The target is a WGR domain-containing protein from Acidithiobacillus.

Target sequence: MRNLAISSRAILNGAVRAAVLPPRSRPLSSVPKPVPKEEAAQQPVPKEKKARTDHRAIANSVSEKIISTRDPDTGWMTGLWEHTKKNRLYQVDLCQDLFGEWLLVDTWWRKNAAFGGRKKTYLGFALTQEQVREAFYAASLRRSRHKYQPIDWRTYR

Starting minibinder sequence: GAEEALRRFAERFREMGDRPEDIRRFQQWFVAELGGAAPPSPEAEEALRRIRRQFDKAPRELKLAYLVAAAIILLNN

Predicted starting complex, target first:
Amino acid sequence: MRNLAISSRAILNGAVRAAVLPPRSRPLSSVPKPVPKEEAAQQPVPKEKKARTDHRAIANSVSEKIISTRDPDTGWMTGLWEHTKKNRLYQVDLCQDLFGEWLLVDTWWRKNAAFGGRKKTYLGFALTQEQVREAFYAASLRRSRHKYQPIDWRTYR
Amino acid sequence: GAEEALRRFAERFREMGDRPEDIRRFQQWFVAELGGAAPPSPEAEEALRRIRRQFDKAPRELKLAYLVAAAIILLNN
């Protein structure tokens, strides 16, 4: 039964090892945003209301939940998201390296692929609550807009 | 004193495994032993970042020396 906790730690282990290994270079030069043709939107005839997704409200709620999972001994936090249609996972860890500097480690992969990507962003040696809230709000907002769903990393396999 | 703290630091690092919980416990001990959570000065931050760059390049047998150097930076902070 201890191995279930080790499985959740296996996700955290990936984050810690990413923190001590050199990051993959690379910001995604990722895909230039396709430029949609600017269309003068006519006022559409009102349709039956379809609730618009309030990504900011979702991001606030998700980021608060992630922060509430803070490890009381280390202060480390993890958010995990899944895009089921694209079979992608995205993980954001707030952690420290061996020298005590705080960093965010973004890790992404597909379940059926051997490798994804990893990025480290150093936050300094003194971490404020505002830095934490902004980091996880930004991460959550981006995942929400890209149709990722948050999942509980403590139970993920 | 400082010599005793450094001796305990070296011993602790040699005993540290590479599992995340081992690294977490080492960092918790490291912060507690060096006088709590006071942030390093800007000069100490720069020195720590320089040491980290050398640590990352160093062969395993030399990595402890760089961590000891970091501890000295923090003790003199």

All structures here are modeled, so every effect on binding is a prediction, not a measurement.

## Design 1

Binder Arg49, in helix 3, forms a salt bridge with target Glu101 and rests against target Phe125. Binder Phe55, in the same helix, touches target Leu98 and Phe99. What do Arg49Lys and Phe55Ile do together?

Result: The pair is predicted to be severely damaging, and the binder has no reliable placement. Lysine keeps the charge but loses arginine's flat guanidinium group, while isoleucine loses the ring. Either could matter.

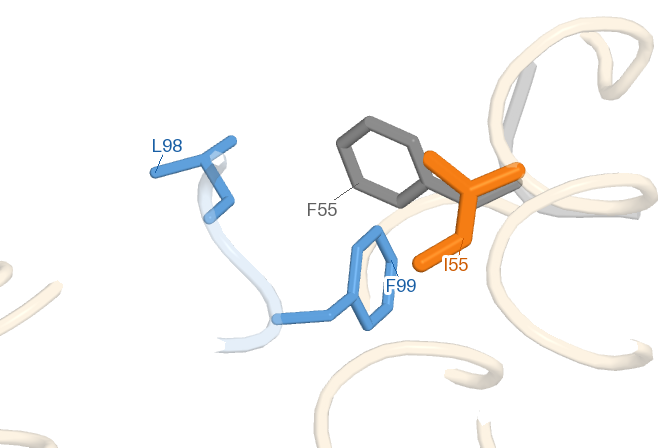
Phe55Ile near target Leu98 and Phe99, with the old side chain gray, the new one orange and target residues blue. The close-ups each come from a single predicted structure, whose polar contacts are dashed; only those that persist from model to model count as bonds in the text.

## Design 2

Gln28 in binder helix 2 touches target Thr74. How does Gln28Glu fare with Arg49Gln, at the bridge to target Glu101?

Result: This is a far poorer predicted binder, with an uncertain binding mode. Removing the bridge and adding an acid near target Asp73 are both plausible causes.

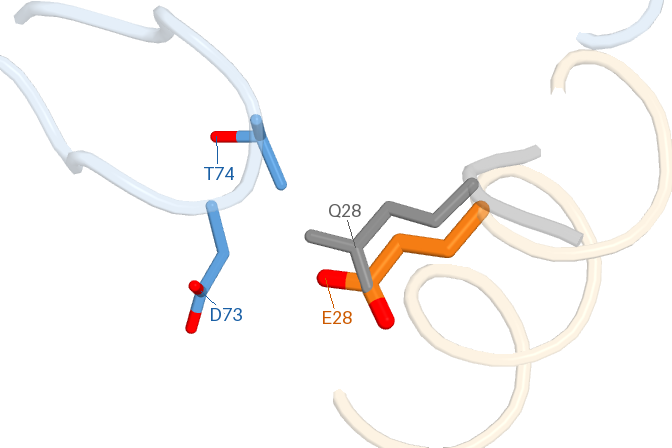
Gln28Glu near target Asp73 and Thr74.

## Design 3

Leu74 in binder helix 4 makes no consistent contact with the target. What does Leu74Arg do?

Result: It is expected to help. The binder shifts, and Arg74 lies against target Phe99, probably because its longer side chain can reach the ring. This design becomes the parent sequence.

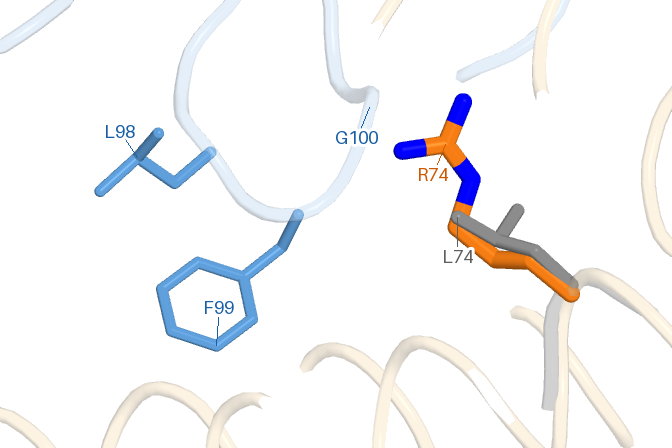
Leu74Arg near target Leu98, Phe99 and Gly100.

## Design 4

Ile23 in binder helix 2 grazes target Ala10 and Gly14, and Pro40 in a binder loop touches target Phe125. What follows from Ile23Met with Pro40Ile?

Result: Both are predicted to be tolerated, with no clear gain, so the parent stays. Met23 meets target Ala10 and Ile11, and Ile40 still touches Phe125. However, the binder moves and its Pro39 leaves target Ala126, so gains and losses may cancel.

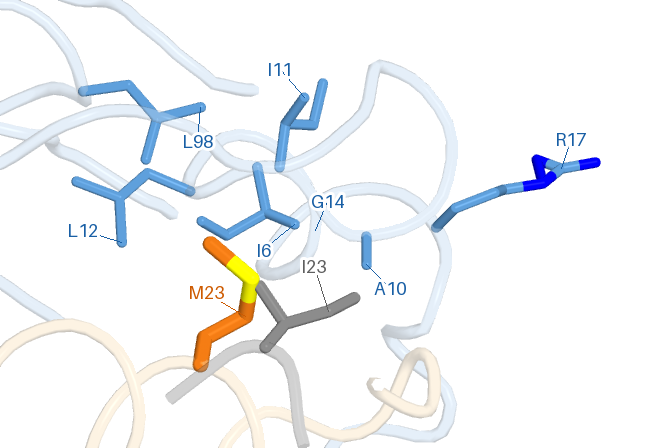
Ile23Met near target Ala10, Ile11 and Gly14.

## Design 5

Binder Arg14, in helix 1, has no steady partner. Binder Arg24, in helix 2, hydrogen-bonds to the backbone of target Ala18 and touches target Trp76. Binder Glu45, in helix 3, meets target Phe125, and binder Arg74 meets target Phe99. What happens with Arg14Asp, Arg24Glu, Glu45Leu and Arg74Gln?

Result: The design comes out far behind in the prediction and cannot be placed with certainty. Three arginines disappear and the net charge falls sharply, but no single edit can be blamed from this design.

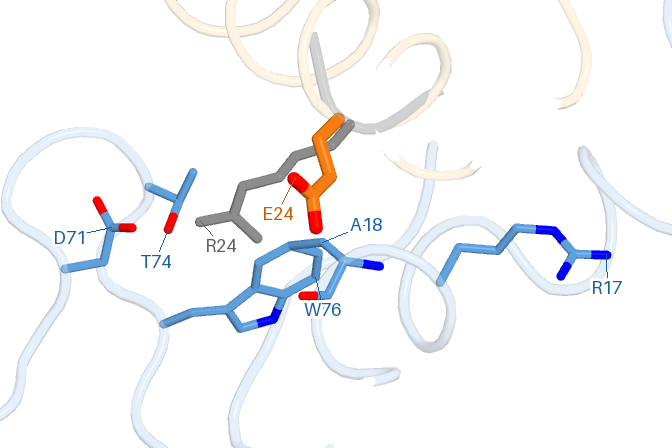
Arg24Glu near target Arg17, Ala18 and Trp76.

## Design 6

In binder helix 2, Phe26 has no steady partner, while Gln27 touches target Gly14 and hydrogen-bonds to its backbone. Binder Arg49 bridges to target Glu101, and Leu64 in binder helix 4 brushes target Leu4. How do Phe26Tyr, Gln27Ala, Arg49Ser and Leu64Tyr fare?

Result: They are predicted to destabilize the complex greatly, leaving its arrangement unclear. Alanine and serine cannot reproduce the old polar contacts, which may explain the loss, though the tyrosines could contribute.

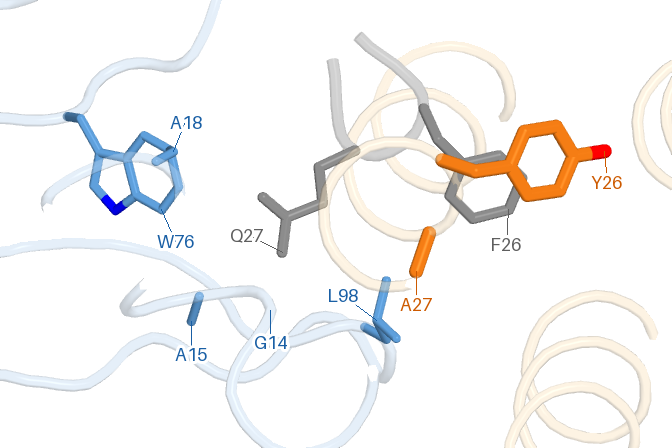
Gln27Ala and Phe26Tyr near target Gly14, Trp76 and Leu98.

## Design 7

Binder Phe13, in helix 1, touches target Ile6 and Ile11. Binder Phe30, in helix 2, touches target Leu98, and binder Glu45 meets target Phe125. Arg52 in binder helix 3 bridges to target Asp97 and Glu101 and lies against target Phe99 and Tyr122. What do Phe13Met, Phe30His, Glu45Leu and Arg52His do?

Result: They are expected to hurt badly, and no dependable complex emerges. Histidine, shorter and mostly neutral, is unlikely to replace Arg52 between the acids, but the other edits are also suspects.

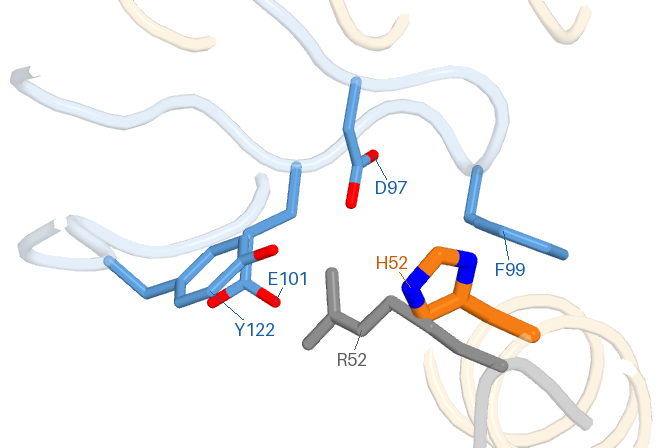
Arg52His near target Asp97, Phe99, Glu101 and Tyr122.

## Design 8

Binder Leu64 grazes target Leu4, and binder Arg74 rests on target Phe99. What about Leu64Ile with Arg74Tyr?

Result: The pair comes out about level in the prediction, and the parent stays. The binder sits differently, with no steady partner for Ile64, while Tyr74 touches target Phe99 and hydrogen-bonds to its backbone. Reach and a flat surface may matter more than charge at position 74.

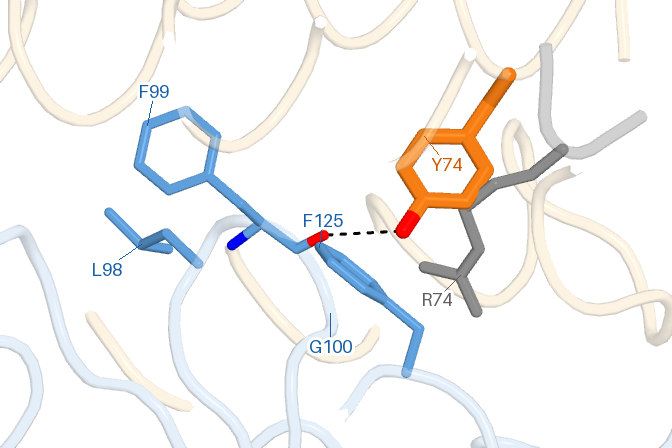
Arg74Tyr near target Leu98, Phe99 and Gly100.

## Design 9

Binder Arg14 and the binder's loop residue Asp18 lack steady partners. Binder Ile23 skims target Ala10 and Gly14, and binder Arg49 pairs with target Glu101. How do Arg14Asp, Asp18Gln, Ile23Phe and Arg49Asp fare?

Result: This is a much poorer predicted binder, without a trustworthy placement. Repulsion between Asp49 and target Glu101 is a likely contributor, although it is not tested alone.

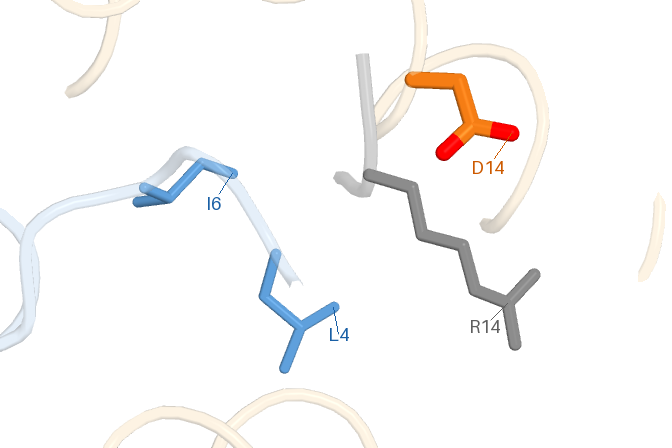
Arg14Asp near target Leu4 and Ile6.

## Design 10

Binder Phe55 now touches target Leu12 and Phe99. What does Phe55Met do on its own?

Result: It is expected to hurt, and is dropped. The binder shifts, and Met55 keeps target Phe99 but loses Leu12. A flexible chain probably fills this hydrophobic site less well than a broad ring.

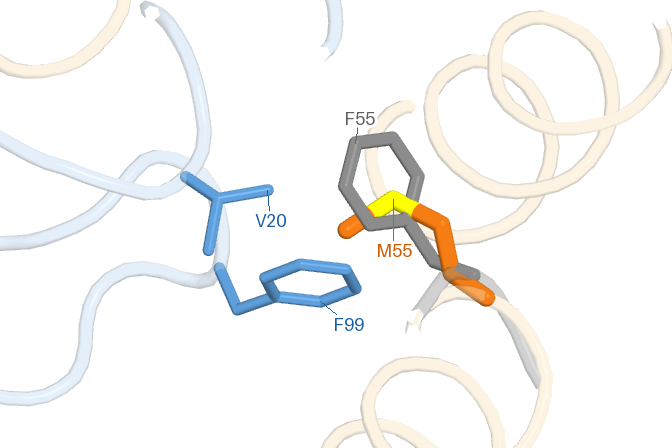
Phe55Met near target Val20 and Phe99.

## Design 11

Leu48 in binder helix 3 sits against target Phe125. What is the effect of Leu48Asn?

Result: This one edit is predicted to be highly damaging, and the binding mode becomes uncertain. Asparagine is similar in size but polar, so it probably covers the ring poorly. It is also less favorable in a helix.

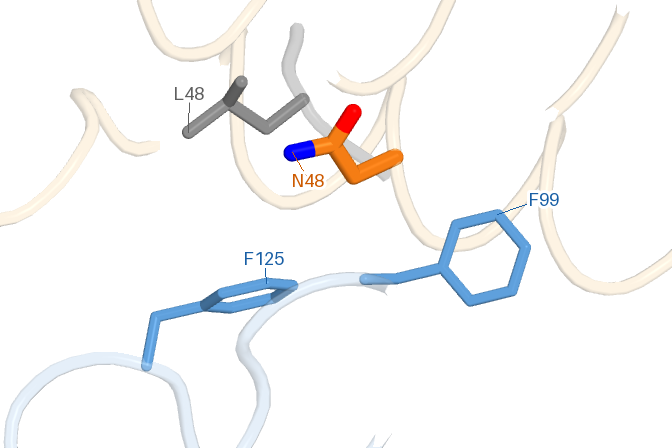
Leu48Asn near target Phe99 and Phe125.

## Design 12

Binder Leu64 has only a glancing contact with target Leu4. What does Leu64Asp do?

Result: It is predicted to be tolerated, without displacing the parent. Asp64 has no steady partner, and after a shift binder Gln27 meets target Ile6. Position 64 seems peripheral enough to accept a charge.

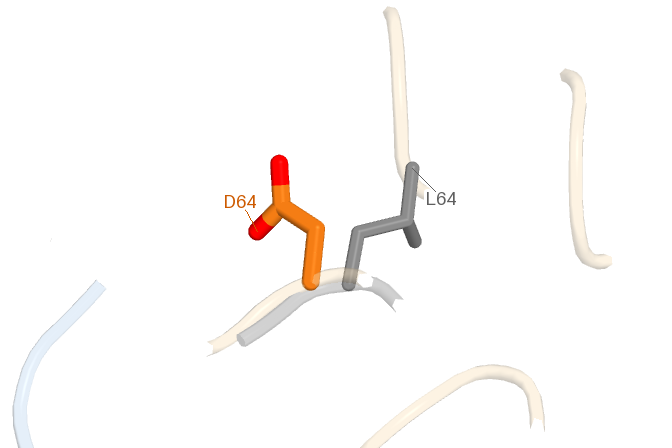
Leu64Asp, with no target residue close enough to be drawn.

## Design 13

Binder Arg24 touches target Trp76 and bonds to the backbone of target Ala18. Pro39, in a binder loop, touches target Ala126. How do Arg24Glu and Pro39Val fare?

Result: The pair is predicted to be advantageous, and this design becomes the parent sequence. Val39 keeps target Ala126, Glu24 has no steady partner, and the shifted binder's Gln28 leaves target Thr74. These contacts do not explain the gain, and neither edit can claim it alone.

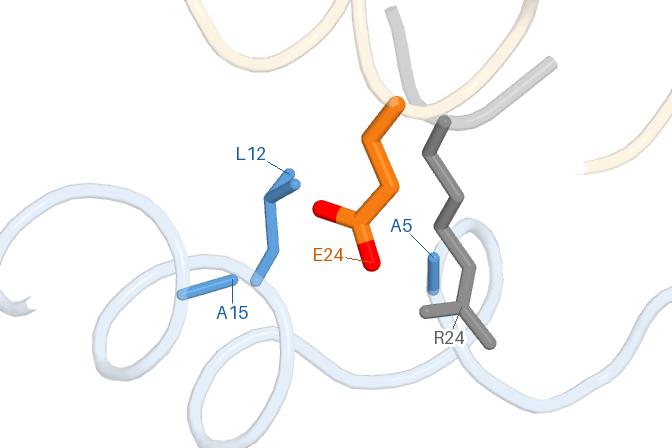
Arg24Glu near target Ala5, Leu12 and Ala15.

## Design 14

Binder Arg74 still lies against target Phe99. What happens with Arg74Ser?

Result: The design falls far behind in the prediction. Ser74 makes no steady contact, the binder moves, and its Phe26 loses the contact it has with target Leu98 in the parent. Serine is probably too short to reach the ring that both arginine and tyrosine touch.

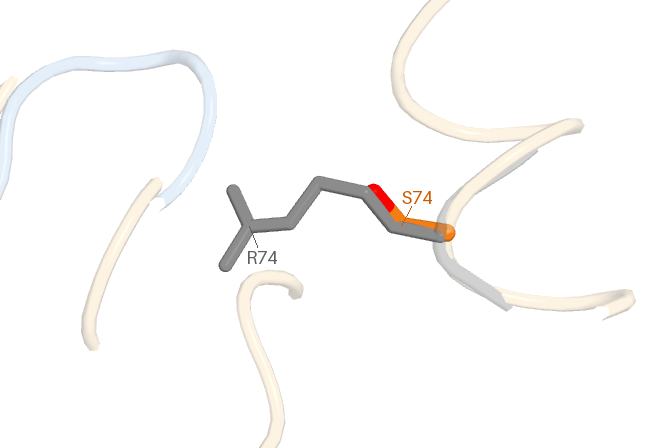
Arg74Ser, with no target residue close enough to be drawn.

## Design 15

Binder Glu45 touches target Phe125. What does reversing its charge with Glu45Lys do?

Result: Predicted binding is about unchanged, and the parent stays. Lys45 still meets Phe125, although the binder shifts and its Val31 leaves target Trp76. The contact may rely on the side chain's methylene groups, whatever the charge at the tip.

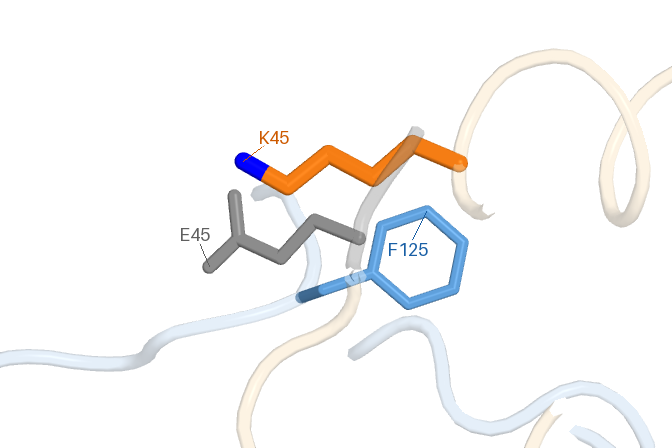
Glu45Lys beside target Phe125.

## Design 16

Binder Arg49 engages target Glu101 and Phe125, and Ala70 in binder helix 4 sits against target Phe99. How does Arg49Glu fare with Ala70Phe?

Result: The pair is predicted to destabilize the complex severely, and the binder finds no convincing position. Glu49 could repel target Glu101, and a bulky ring at position 70 could crowd target Phe99.

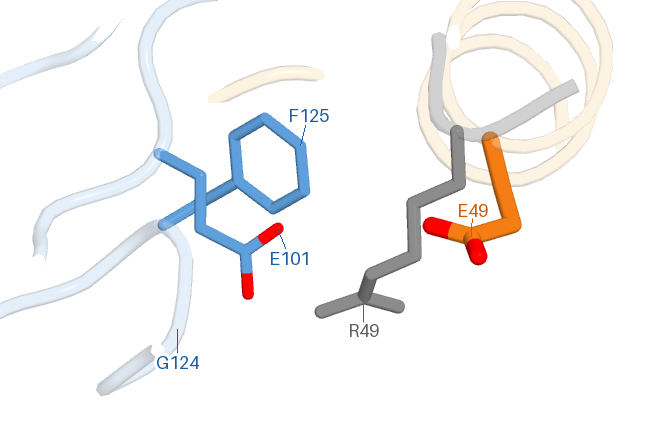
Arg49Glu near target Glu101, Gly124 and Phe125.

## Design 17

Binder Glu45 lies beside the ring of target Phe125. What does Glu45Leu do alone?

Result: It is expected to hurt greatly, with no reliable complex modeled. Since glutamate and lysine both fit, the site may need a polar tip or a slimmer chain, though the contacts cannot settle this. The edit may also have contributed to the losses in Designs 5 and 7.

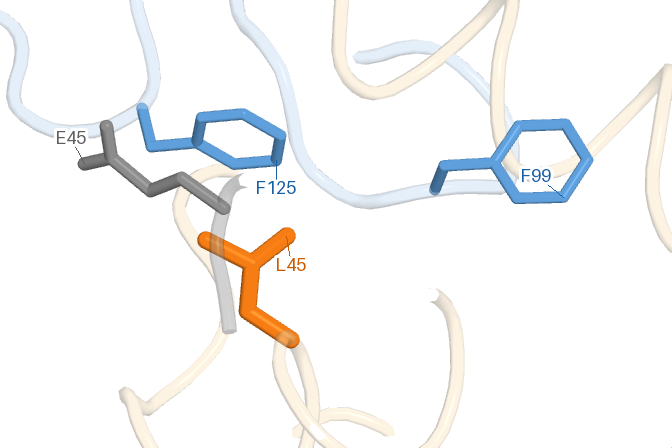
Glu45Leu near target Phe99 and Phe125.

## Design 18

Binder Val39 touches target Ala126, and Leu67 in binder helix 4 touches target Leu98 and Phe99. What do Val39Ile and Leu67Arg do?

Result: They give a far poorer predicted binder whose placement is unresolved. Pushing a charge against hydrophobic residues at position 67 seems the likelier cause, but the milder Val39Ile is not ruled out.

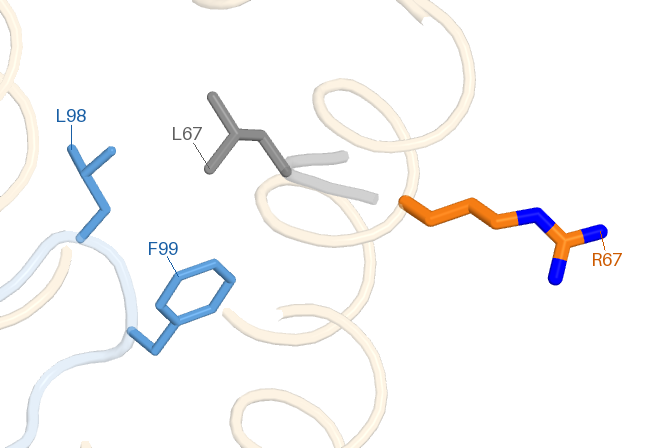
Leu67Arg near target Leu98 and Phe99.

## Design 19

In binder helix 2, Gln28 now touches target Trp76, and Val31 touches target Thr74, Trp76 and Gln96. Gly35 in the following binder loop has no steady partner, and binder Glu45 meets target Phe125. How do Gln28Arg, Val31Asn, Gly35Arg and Glu45Gln fare?

Result: The design comes out ahead in the prediction and becomes the parent sequence. Arg28 keeps target Trp76 and bridges to target Asp71, while Arg35 bridges to target Asp73. Asn31 hydrogen-bonds to the backbone of target Gln96, and Gln45 keeps target Phe125. The binder shifts, bringing its Glu24 against target Trp76. Matching the acidic loop with positive charges plausibly helps, though no edit is isolated.

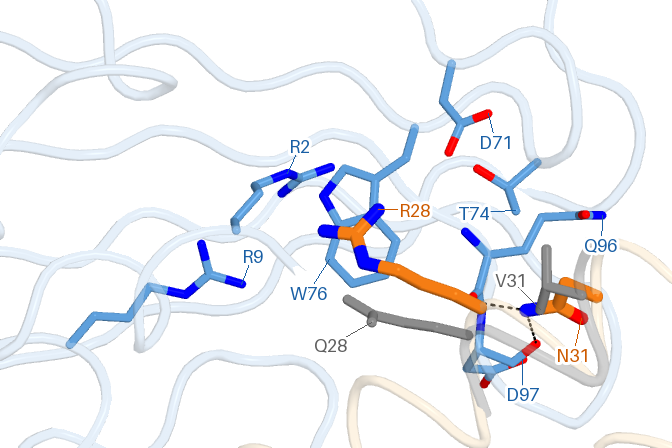
Gln28Arg and Val31Asn near target Asp71, Thr74, Trp76 and Gln96.

## What the target wants

Design 19 is the best overall, a far better predicted binder than the start, with a confidently modeled interface. It carries Arg24Glu, Gln28Arg, Val31Asn, Gly35Arg, Pro39Val, Glu45Gln and Leu74Arg.

Final sequence: GAEEALRRFAERFREMGDRPEDIERFQRWFNAELRGAAVPSPEAQEALRRIRRQFDKAPRELKLAYLVAAAIIRLNN

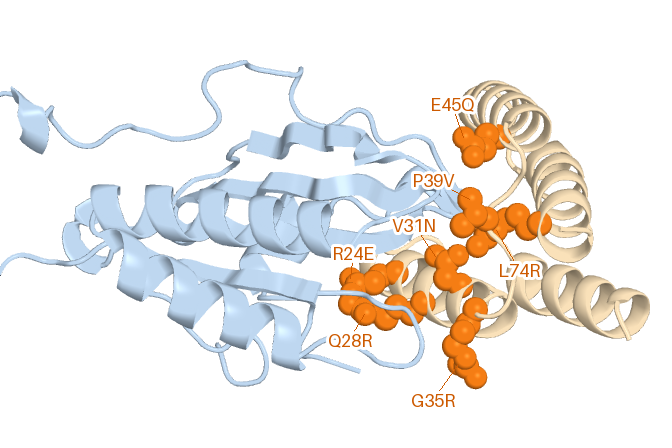
The final complex, with the target pale blue, the binder pale orange and side chains that differ from the start as orange spheres.

The predictions favor a binder that surrounds the loop residues Leu98, Phe99 and Phe125 of the target. Binder Phe26, Phe30 and Leu67 cover Leu98; binder Ile51, Phe55 and Ala70 cover Phe99; and binder Val39, Pro40 and Leu48 cover Phe125. Single edits support hydrophobic leucine at binder position 48, an aromatic ring at 55 and a far-reaching side chain at 74, where arginine helps and tyrosine appears comparable. Position 45 accepts glutamate, lysine or glutamine, all long and polar, while 64 is permissive.

Around this patch, the predictions favor arginines facing the target's acids: binder Arg49 and Arg52 at target Glu101 and Asp97, and binder Arg28 and Arg35 at target Asp71 and Asp73. Binder Gln27 and Asn31 add hydrogen bonds to the backbone of target Gln96. Evidence for these positions comes from modeled contacts and combined edits, so their individual contributions are less certain.

The clearest binder edits to avoid are Leu48Asn, Glu45Leu, Arg74Ser and, less severely, Phe55Met. Every design that replaces Arg49 is also a far poorer predicted binder, always with other edits present. The same caveat applies to histidine at 52, arginine at 67 and phenylalanine at 70.